# Changing a minibinder against a Streptomyces nitroreductase

The target was the deazaflavin-dependent nitroreductase from Streptomyces.

Target sequence: MAGVLRRDLLLTTRGRKSGLLRRAALAYVRDEDAYVLTASNAGADRHPVWYLNMLATPEVTLQVGAATFPATARPATEAESARLWPEVVAAMPSYAAYRTATTREIPLVLVTPTGRAS

Starting binder: MTLEELKAKFPDVDISIMEYDNKNRYDVAAWGEDKHGDEVGFVSDGERMTIEEMEQAIDDFYKAVEEQ

In silico complex, binder last:
């Protein structure tokens, strides 16, 4: 049963100048109705492009397994991040090292469905 | 190939790497600009790539971007 411990989804955002759809495959954990994404960018000092795109256009699309649905994204609050970070690291242990690799605060992002799956 | 050679191959791409376990294995984040003026980029986390695997991943990504 090795190899089924990490769950990924496909996030669709819009390019900030063109409006073209851009897709990112991201690991996630759940928090109630939200999907929790980590803007770790492998510990780099720059935010990932998908994070910047969703800040500009918070209306996004998620594909989780076969289900695709609209959602809205926002950065987690400081309190939410403190609560959720241990769960993120439990699911993706390599992410602990990413925080120590950069002085950038690594945002968590809460993505909440807004409509029906298609 | 070396890390300097990798970065030189993609002069218009900003490449950041994280080395794991002193085994010459890396995660990578990359940023560039597409023909529409958008910032584009990708991350490969948890993959523990060699330099040659990173080269292939960056090349594949930017070829796909050029086709949009």
């Amino acid at each position: 049963m090795a190899g089924v411990l990490r769950r990924d989804l496909l996030l669709t955002t819009r390019g900030r100048k063109s409006g073209l759809l851009r897709r990112a495959a991201l690991a996630y954990v759940r928090d109630e109705d939200a999907y929790v994404l980590t803007a770790s960018n492998a510990g780099a000092d720059r935010h990932p492009v998908w994070y910047l795109n969703m800040l500009a256009t918070p209306e996004v699309t998620l594909q989780v397994g076969a289900a695709t649905f609209p959602a809205t994204a926002r950065p987690a609050t400081e309190a939410e991040s403190a609560r959720l970070w241990p769960e993120v690291v439990a699911a993706m242990p390599s992410y602990a090292a990413y925080r120590t690799a950069t002085t950038r605060e690594i945002p968590l992002v809460l993505v909440t469905p807004t409509g029906r799956a298609s | 190939m070396t890390l300097e050679e990798l970065k030189a191959k993609f002069p218009d791409v900003d490449i950041s790497i994280m080395e794991y376990d002193n085994k010459n294995r890396y995660d990578v984040a990359a940023w560039g600009e597409d023909k529409h003026g958008d910032e584009v980029g990708f991350v490969s986390d948890g993959e523990r790539m060699t330099i040659e695997e990173m080269e292939q991943a960056i090349d594949d990504f930017y070829k796909a971007v050029e086709e949009q």

All structures and binding outcomes described here were predicted by computer rather than measured.

1. The first design combined E39V/V43F/Q68M. In the starting binder, E39 formed salt bridges with target R16 and R46 and lay against V49, V43 touched target N41 and A42, and Q68 hydrogen-bonded to target R22. Predicted affinity fell sharply, and the changes were dropped. No reliable binding arrangement emerged. Losing the salt bridges was a plausible cause, though any of the changes could have contributed.

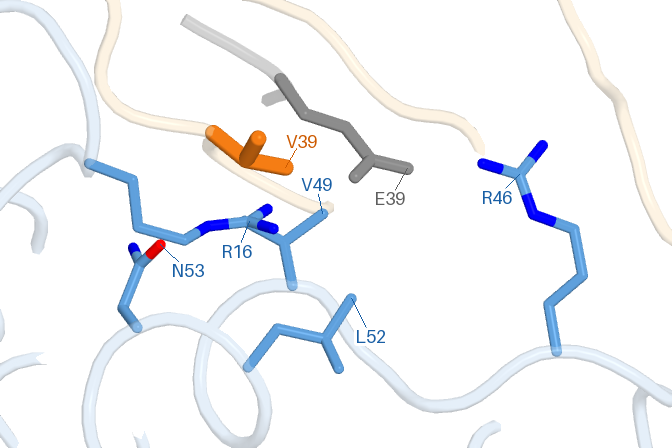
E39V overlaid on the earlier pose, with the old side chain in gray, the new one in orange, and target residues including R16, R46 and V49 in blue. Each close-up shows one of several predicted models, with close polar atoms joined by dashes; a bond that most other predictions lack is treated as absent in the text.

2. D27G/E39D/Q68M altered binder E39 and Q68 again, along with D27, which hydrogen-bonded to target Y98. The modelled interaction got weaker. The shorter D39 kept target R16 and V49 but lost R46, G27 made no lasting contact, and M68 only grazed target R22. Binder M18 also shifted from target A97 and Y98 toward A42 and A44. These losses may have shared the blame.

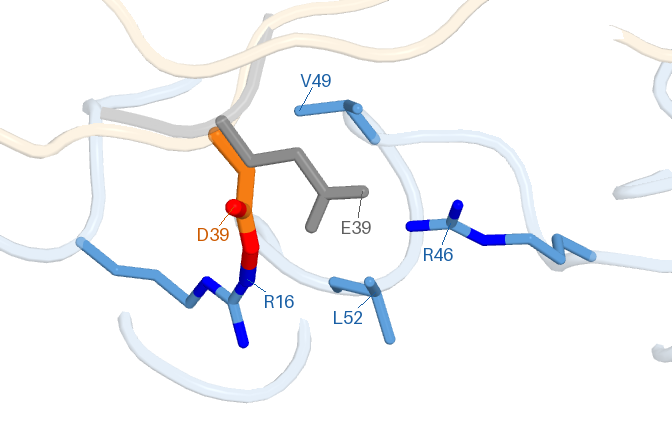
E39D beside target R16, R46 and V49.

3. E39Y alone replaced the binder glutamate that paired with target R16 and R46. This was expected to hurt badly. The binder could not be placed with confidence, perhaps because a bulky, neutral ring could not stand in for a negative charge between arginines.

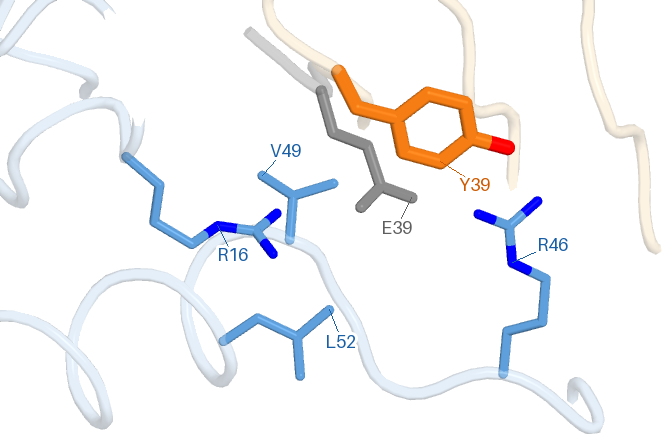
E39Y overlaid on the earlier pose, near target R16, R46 and V49.

4. Q68F put an aromatic ring at the binder's last position, where glutamine hydrogen-bonded to target R22. Predicted affinity fell. F68 hardly reached R22, and binder D38 lost its hydrogen bond to the backbone of target R16. Phenylalanine's lack of a polar group probably mattered here.

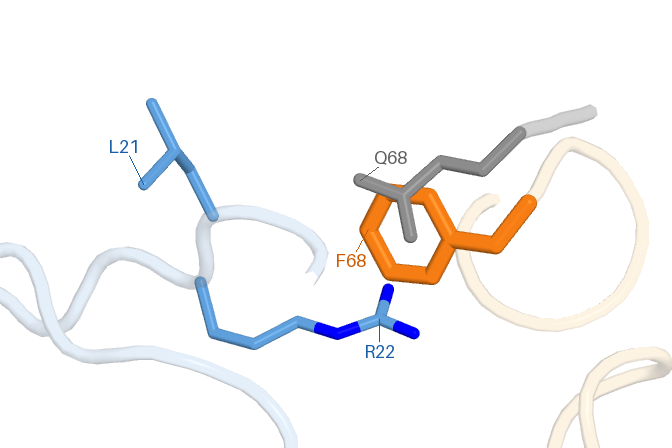
Q68F beside target L21 and R22.

5. H36Y changed a binder loop residue resting against target S18 and L20. Predicted affinity was essentially unchanged, so the starting binder remained the best design so far. Y36 touched the same residues, suggesting that either ring could cover this patch.

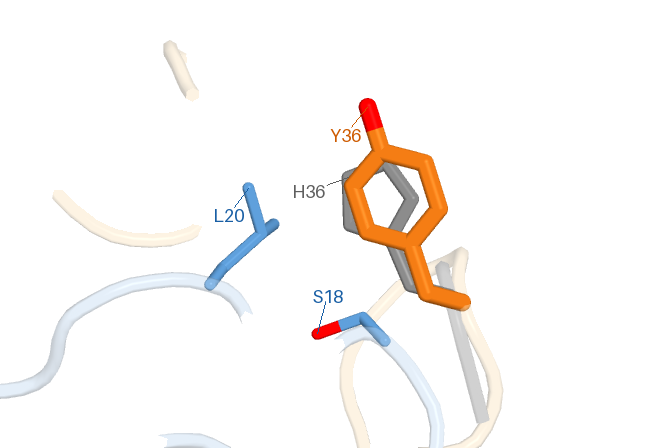
H36Y beside target S18 and L20.

6. With E39N, a shorter, neutral amide replaced the binder's partner for target R16 and R46. The modelled interaction became much weaker. No dependable pose was found, which suggested that polarity without charge was insufficient at this position.

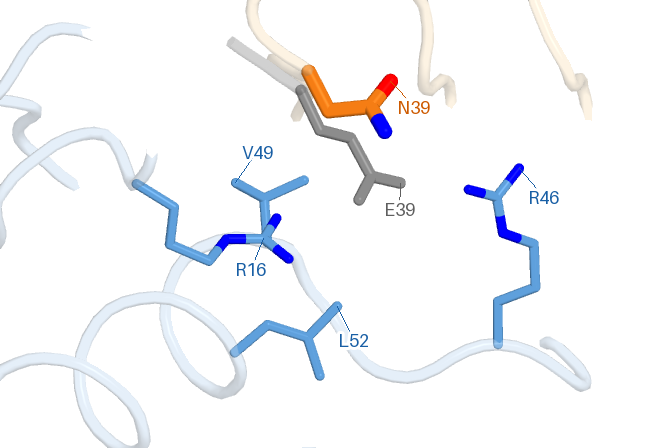
E39N overlaid on the earlier pose, near target R16, R46 and V49.

7. D38H/E39D/V43S changed three residues of the binder's third strand. D38 hydrogen-bonded to the backbone of target R16, K17 and S18 and to the S18 side chain, and formed a salt bridge with R22. E39 paired with target R16 and R46, while V43 touched target N41 and A42. Predicted affinity dropped steeply. There was no trustworthy pose to inspect, but E39D had allowed one in design 2, so suspicion fell mainly on the loss of D38's network.

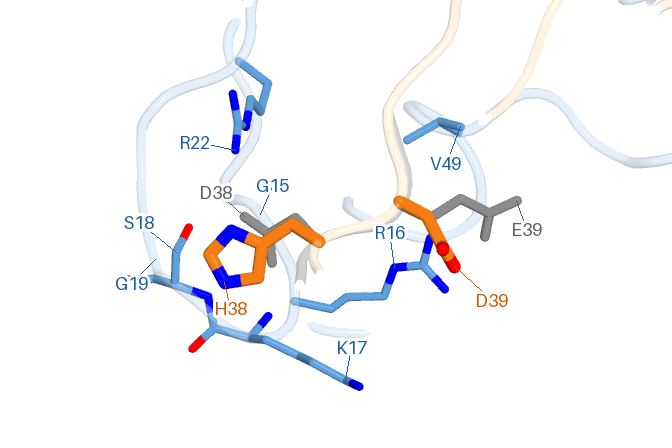
D38H/E39D overlaid on the earlier pose, near target R16, K17, S18, R22 and V49.

8. D34L exchanged an aspartate in the binder's second strand, salt-bridged to target R22, for leucine. The change was expected to reduce affinity greatly. The binder's placement became uncertain. Since leucine is similarly branched but uncharged, the charge pair was probably important.

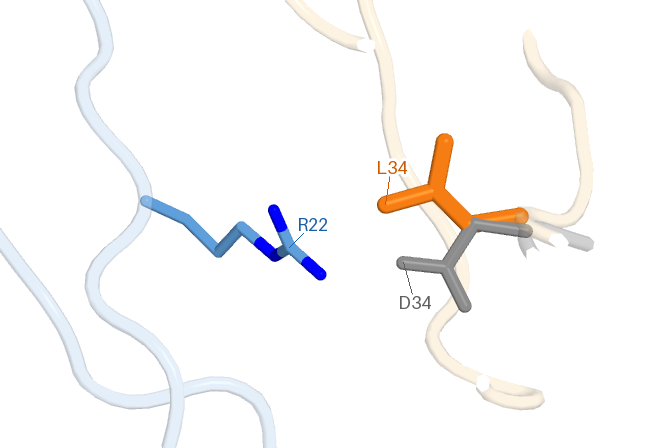
D34L beside target R22.

9. E39L/V40M/R48P came next. Binder E39 paired with target R16 and R46, V40 only brushed target R22 and V49, and R48 had no regular partner on the target. The modelled interaction weakened severely, leaving no credible pose. Losing the acid could have been enough, although proline might also have distorted the binder's loop.

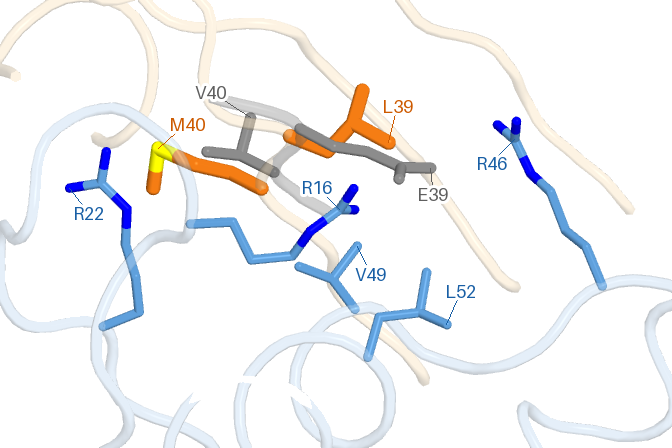
E39L/V40M beside target R16, R22, R46 and V49.

10. D38F replaced only the binder aspartate that engaged target R22 and the loop from R16 to S18. A large fall in predicted affinity followed, and the complex could not be modelled reliably. A small carboxylate can accept hydrogen bonds from backbone amides, whereas a phenyl ring probably crowded the loop without satisfying them.

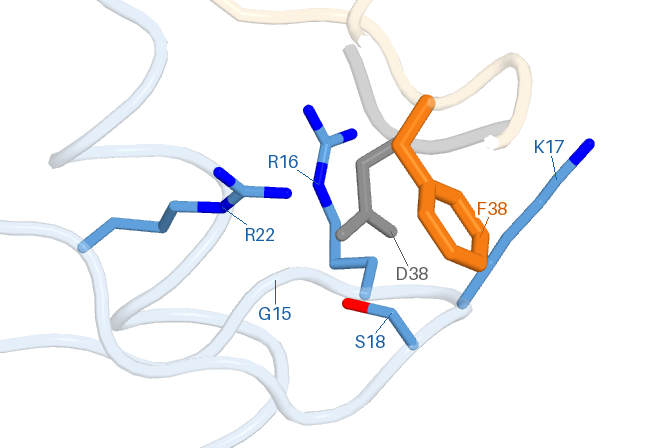
D38F overlaid on the earlier pose, near target G15, R16, K17, S18 and R22.

11. M18F/V28F/R48K changed binder M18, which lay against target A97, Y98 and A101, together with V28, which skimmed target A42, and R48, which made no lasting contact. Predicted affinity rose, and this became the best design so far, with all three changes carried forward. F18 met the same helical patch, F28 still only skimmed A42, and K48 stayed unengaged. A rigid ring at position 18 may have fitted that nonpolar surface better, but no design isolated its contribution.

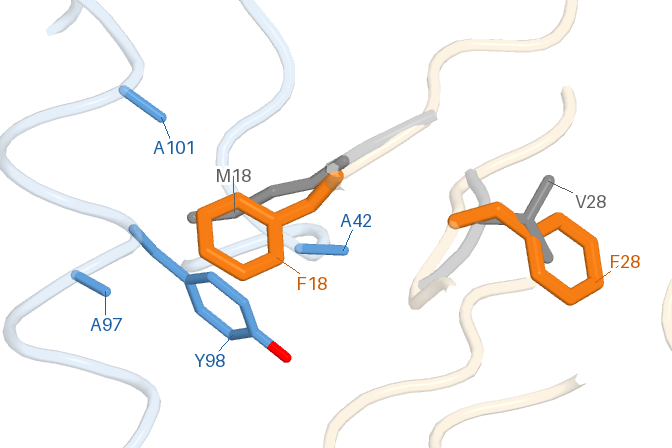
M18F/V28F beside target A42, A97, Y98 and A101.

12. S16Q lengthened a residue in the binder's first strand that touched target A44. Compared with design 11, the modelled interaction was far weaker. Q16 kept A44 and added hydrogen bonds to the side chain and backbone of target D45, but binder F18 left target A97, Y98 and A101 for G43 and A44. The new bonds apparently came at the cost of more valuable packing.

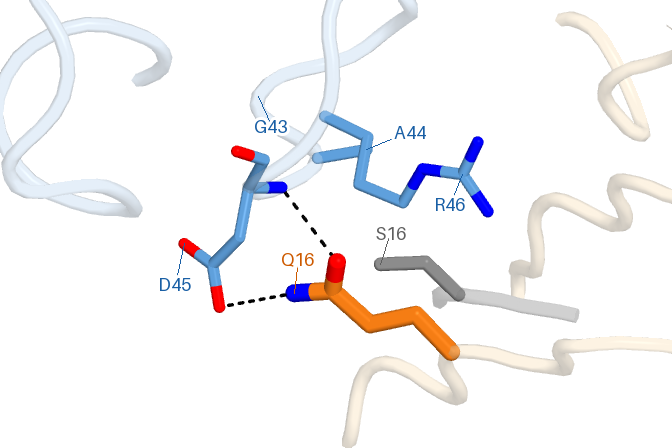
S16Q beside target G43, A44, D45 and R46.

13. H36Y/E39T/E47P altered binder H36, next to target S18 and L20, E39, at the target arginines, and E47, which had no consistent target contact. The combination was expected to hurt considerably. No clear binding arrangement remained. Because H36Y had been neutral earlier, the lost charge at position 39 or the new proline seemed the likelier cause.

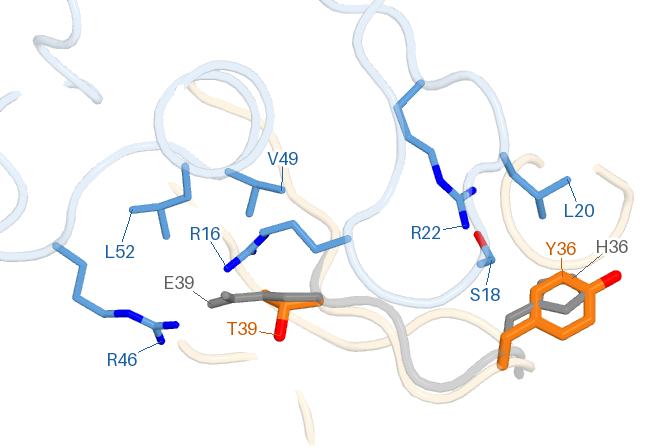
H36Y/E39T overlaid on the earlier pose, near target R16, S18, L20 and R46.

14. E39T was then made alone, replacing the binder's salt-bridge partner for target R16 and R46 with threonine. Predicted affinity fell far below that of design 11, with no reliable pose. This change was therefore damaging without the proline, probably for the reason shared by tyrosine and asparagine: it carried no negative charge.

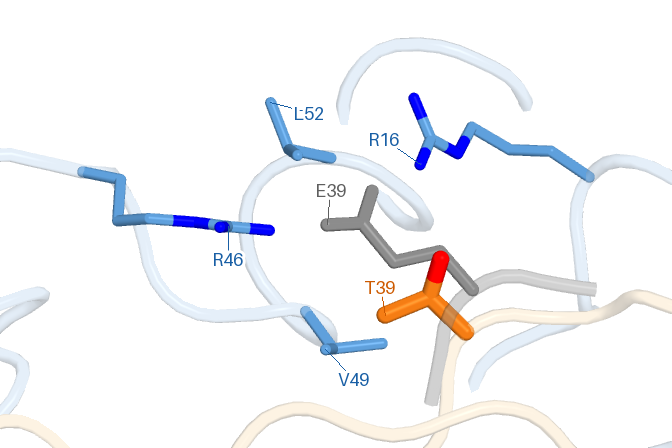
E39T overlaid on the earlier pose, near target R16, R46 and V49.

15. S16Q/H36Y/A64E changed binder S16, against target A44, H36, against target S18 and L20, and A64, a helix residue without a stable target contact. The modelled interaction got much weaker. Q16 reached the backbone of target D45, Y36 kept the histidine's contacts, and E64 gained none. Binder F18 again left the target helix, pointing to S16Q, the change shared with design 12.

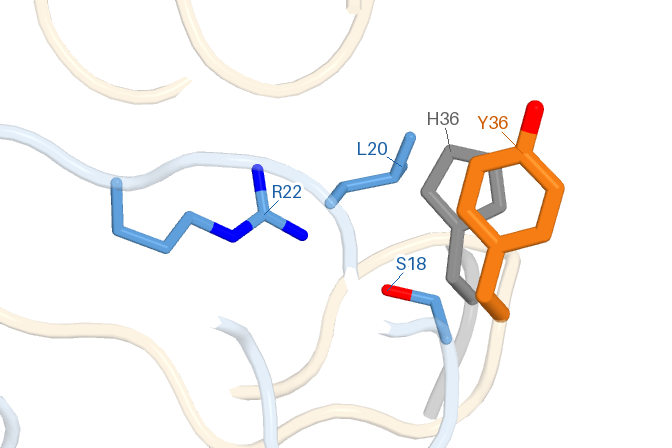
H36Y beside target S18, L20 and R22.

16. V43S placed a small polar side chain where the binder's valine touched target N41 and A42. It was expected to enhance affinity over design 11 and was kept. S43 touched only N41, while binder D27 lost packing against target Y98 and binder W31 lost contacts with target A44 and H47. These contacts did not explain the gain.

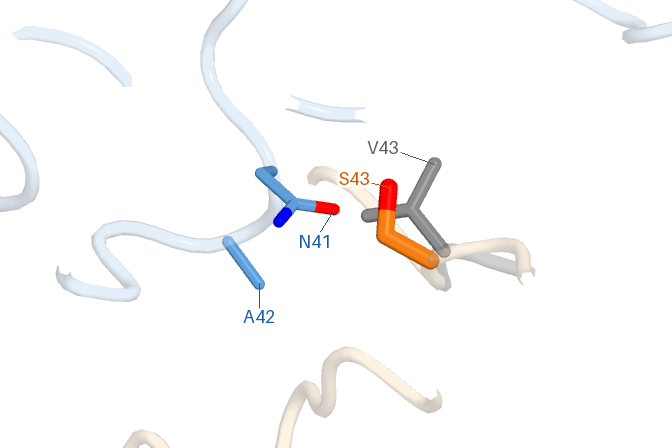
V43S beside target N41 and A42.

Design 16 was the best overall, carrying M18F/V28F/V43S/R48K. Its interface was modelled with confidence, and its predicted affinity was far above that of the starting binder.

Final binder: MTLEELKAKFPDVDISIFEYDNKNRYDFAAWGEDKHGDEVGFSSDGEKMTIEEMEQAIDDFYKAVEEQ

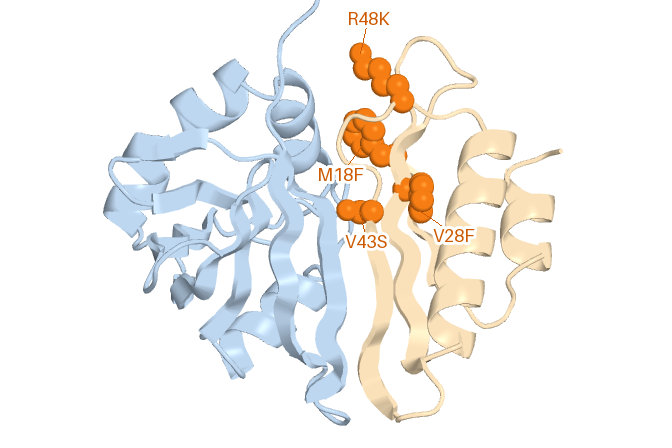
The final complex, with the target in pale blue, the binder in pale orange, and side chains that differ from the start as orange spheres.

Against this target, the predictions favored acidic binder residues facing the arginines: D34 at target R22, D38 at R22 and the loop from R16 to S18, and E39 at R16. Binder D14, never varied, paired with target R46, which E39 no longer bridged in the final model. Every design that removed the charge at binder position 34, 38 or 39 fared far worse.

The predictions also favored a hydrophobic residue at binder position 18 seated against target A97, Y98 and A101, with phenylalanine succeeding alongside V28F/R48K. Serine was preferred to valine at binder position 43, and glutamine to phenylalanine at 68, while position 36 accepted histidine or tyrosine. Besides neutralizing the key acids, the main thing to avoid was glutamine at binder position 16, whose added hydrogen bonding came with F18 moving off the target helix.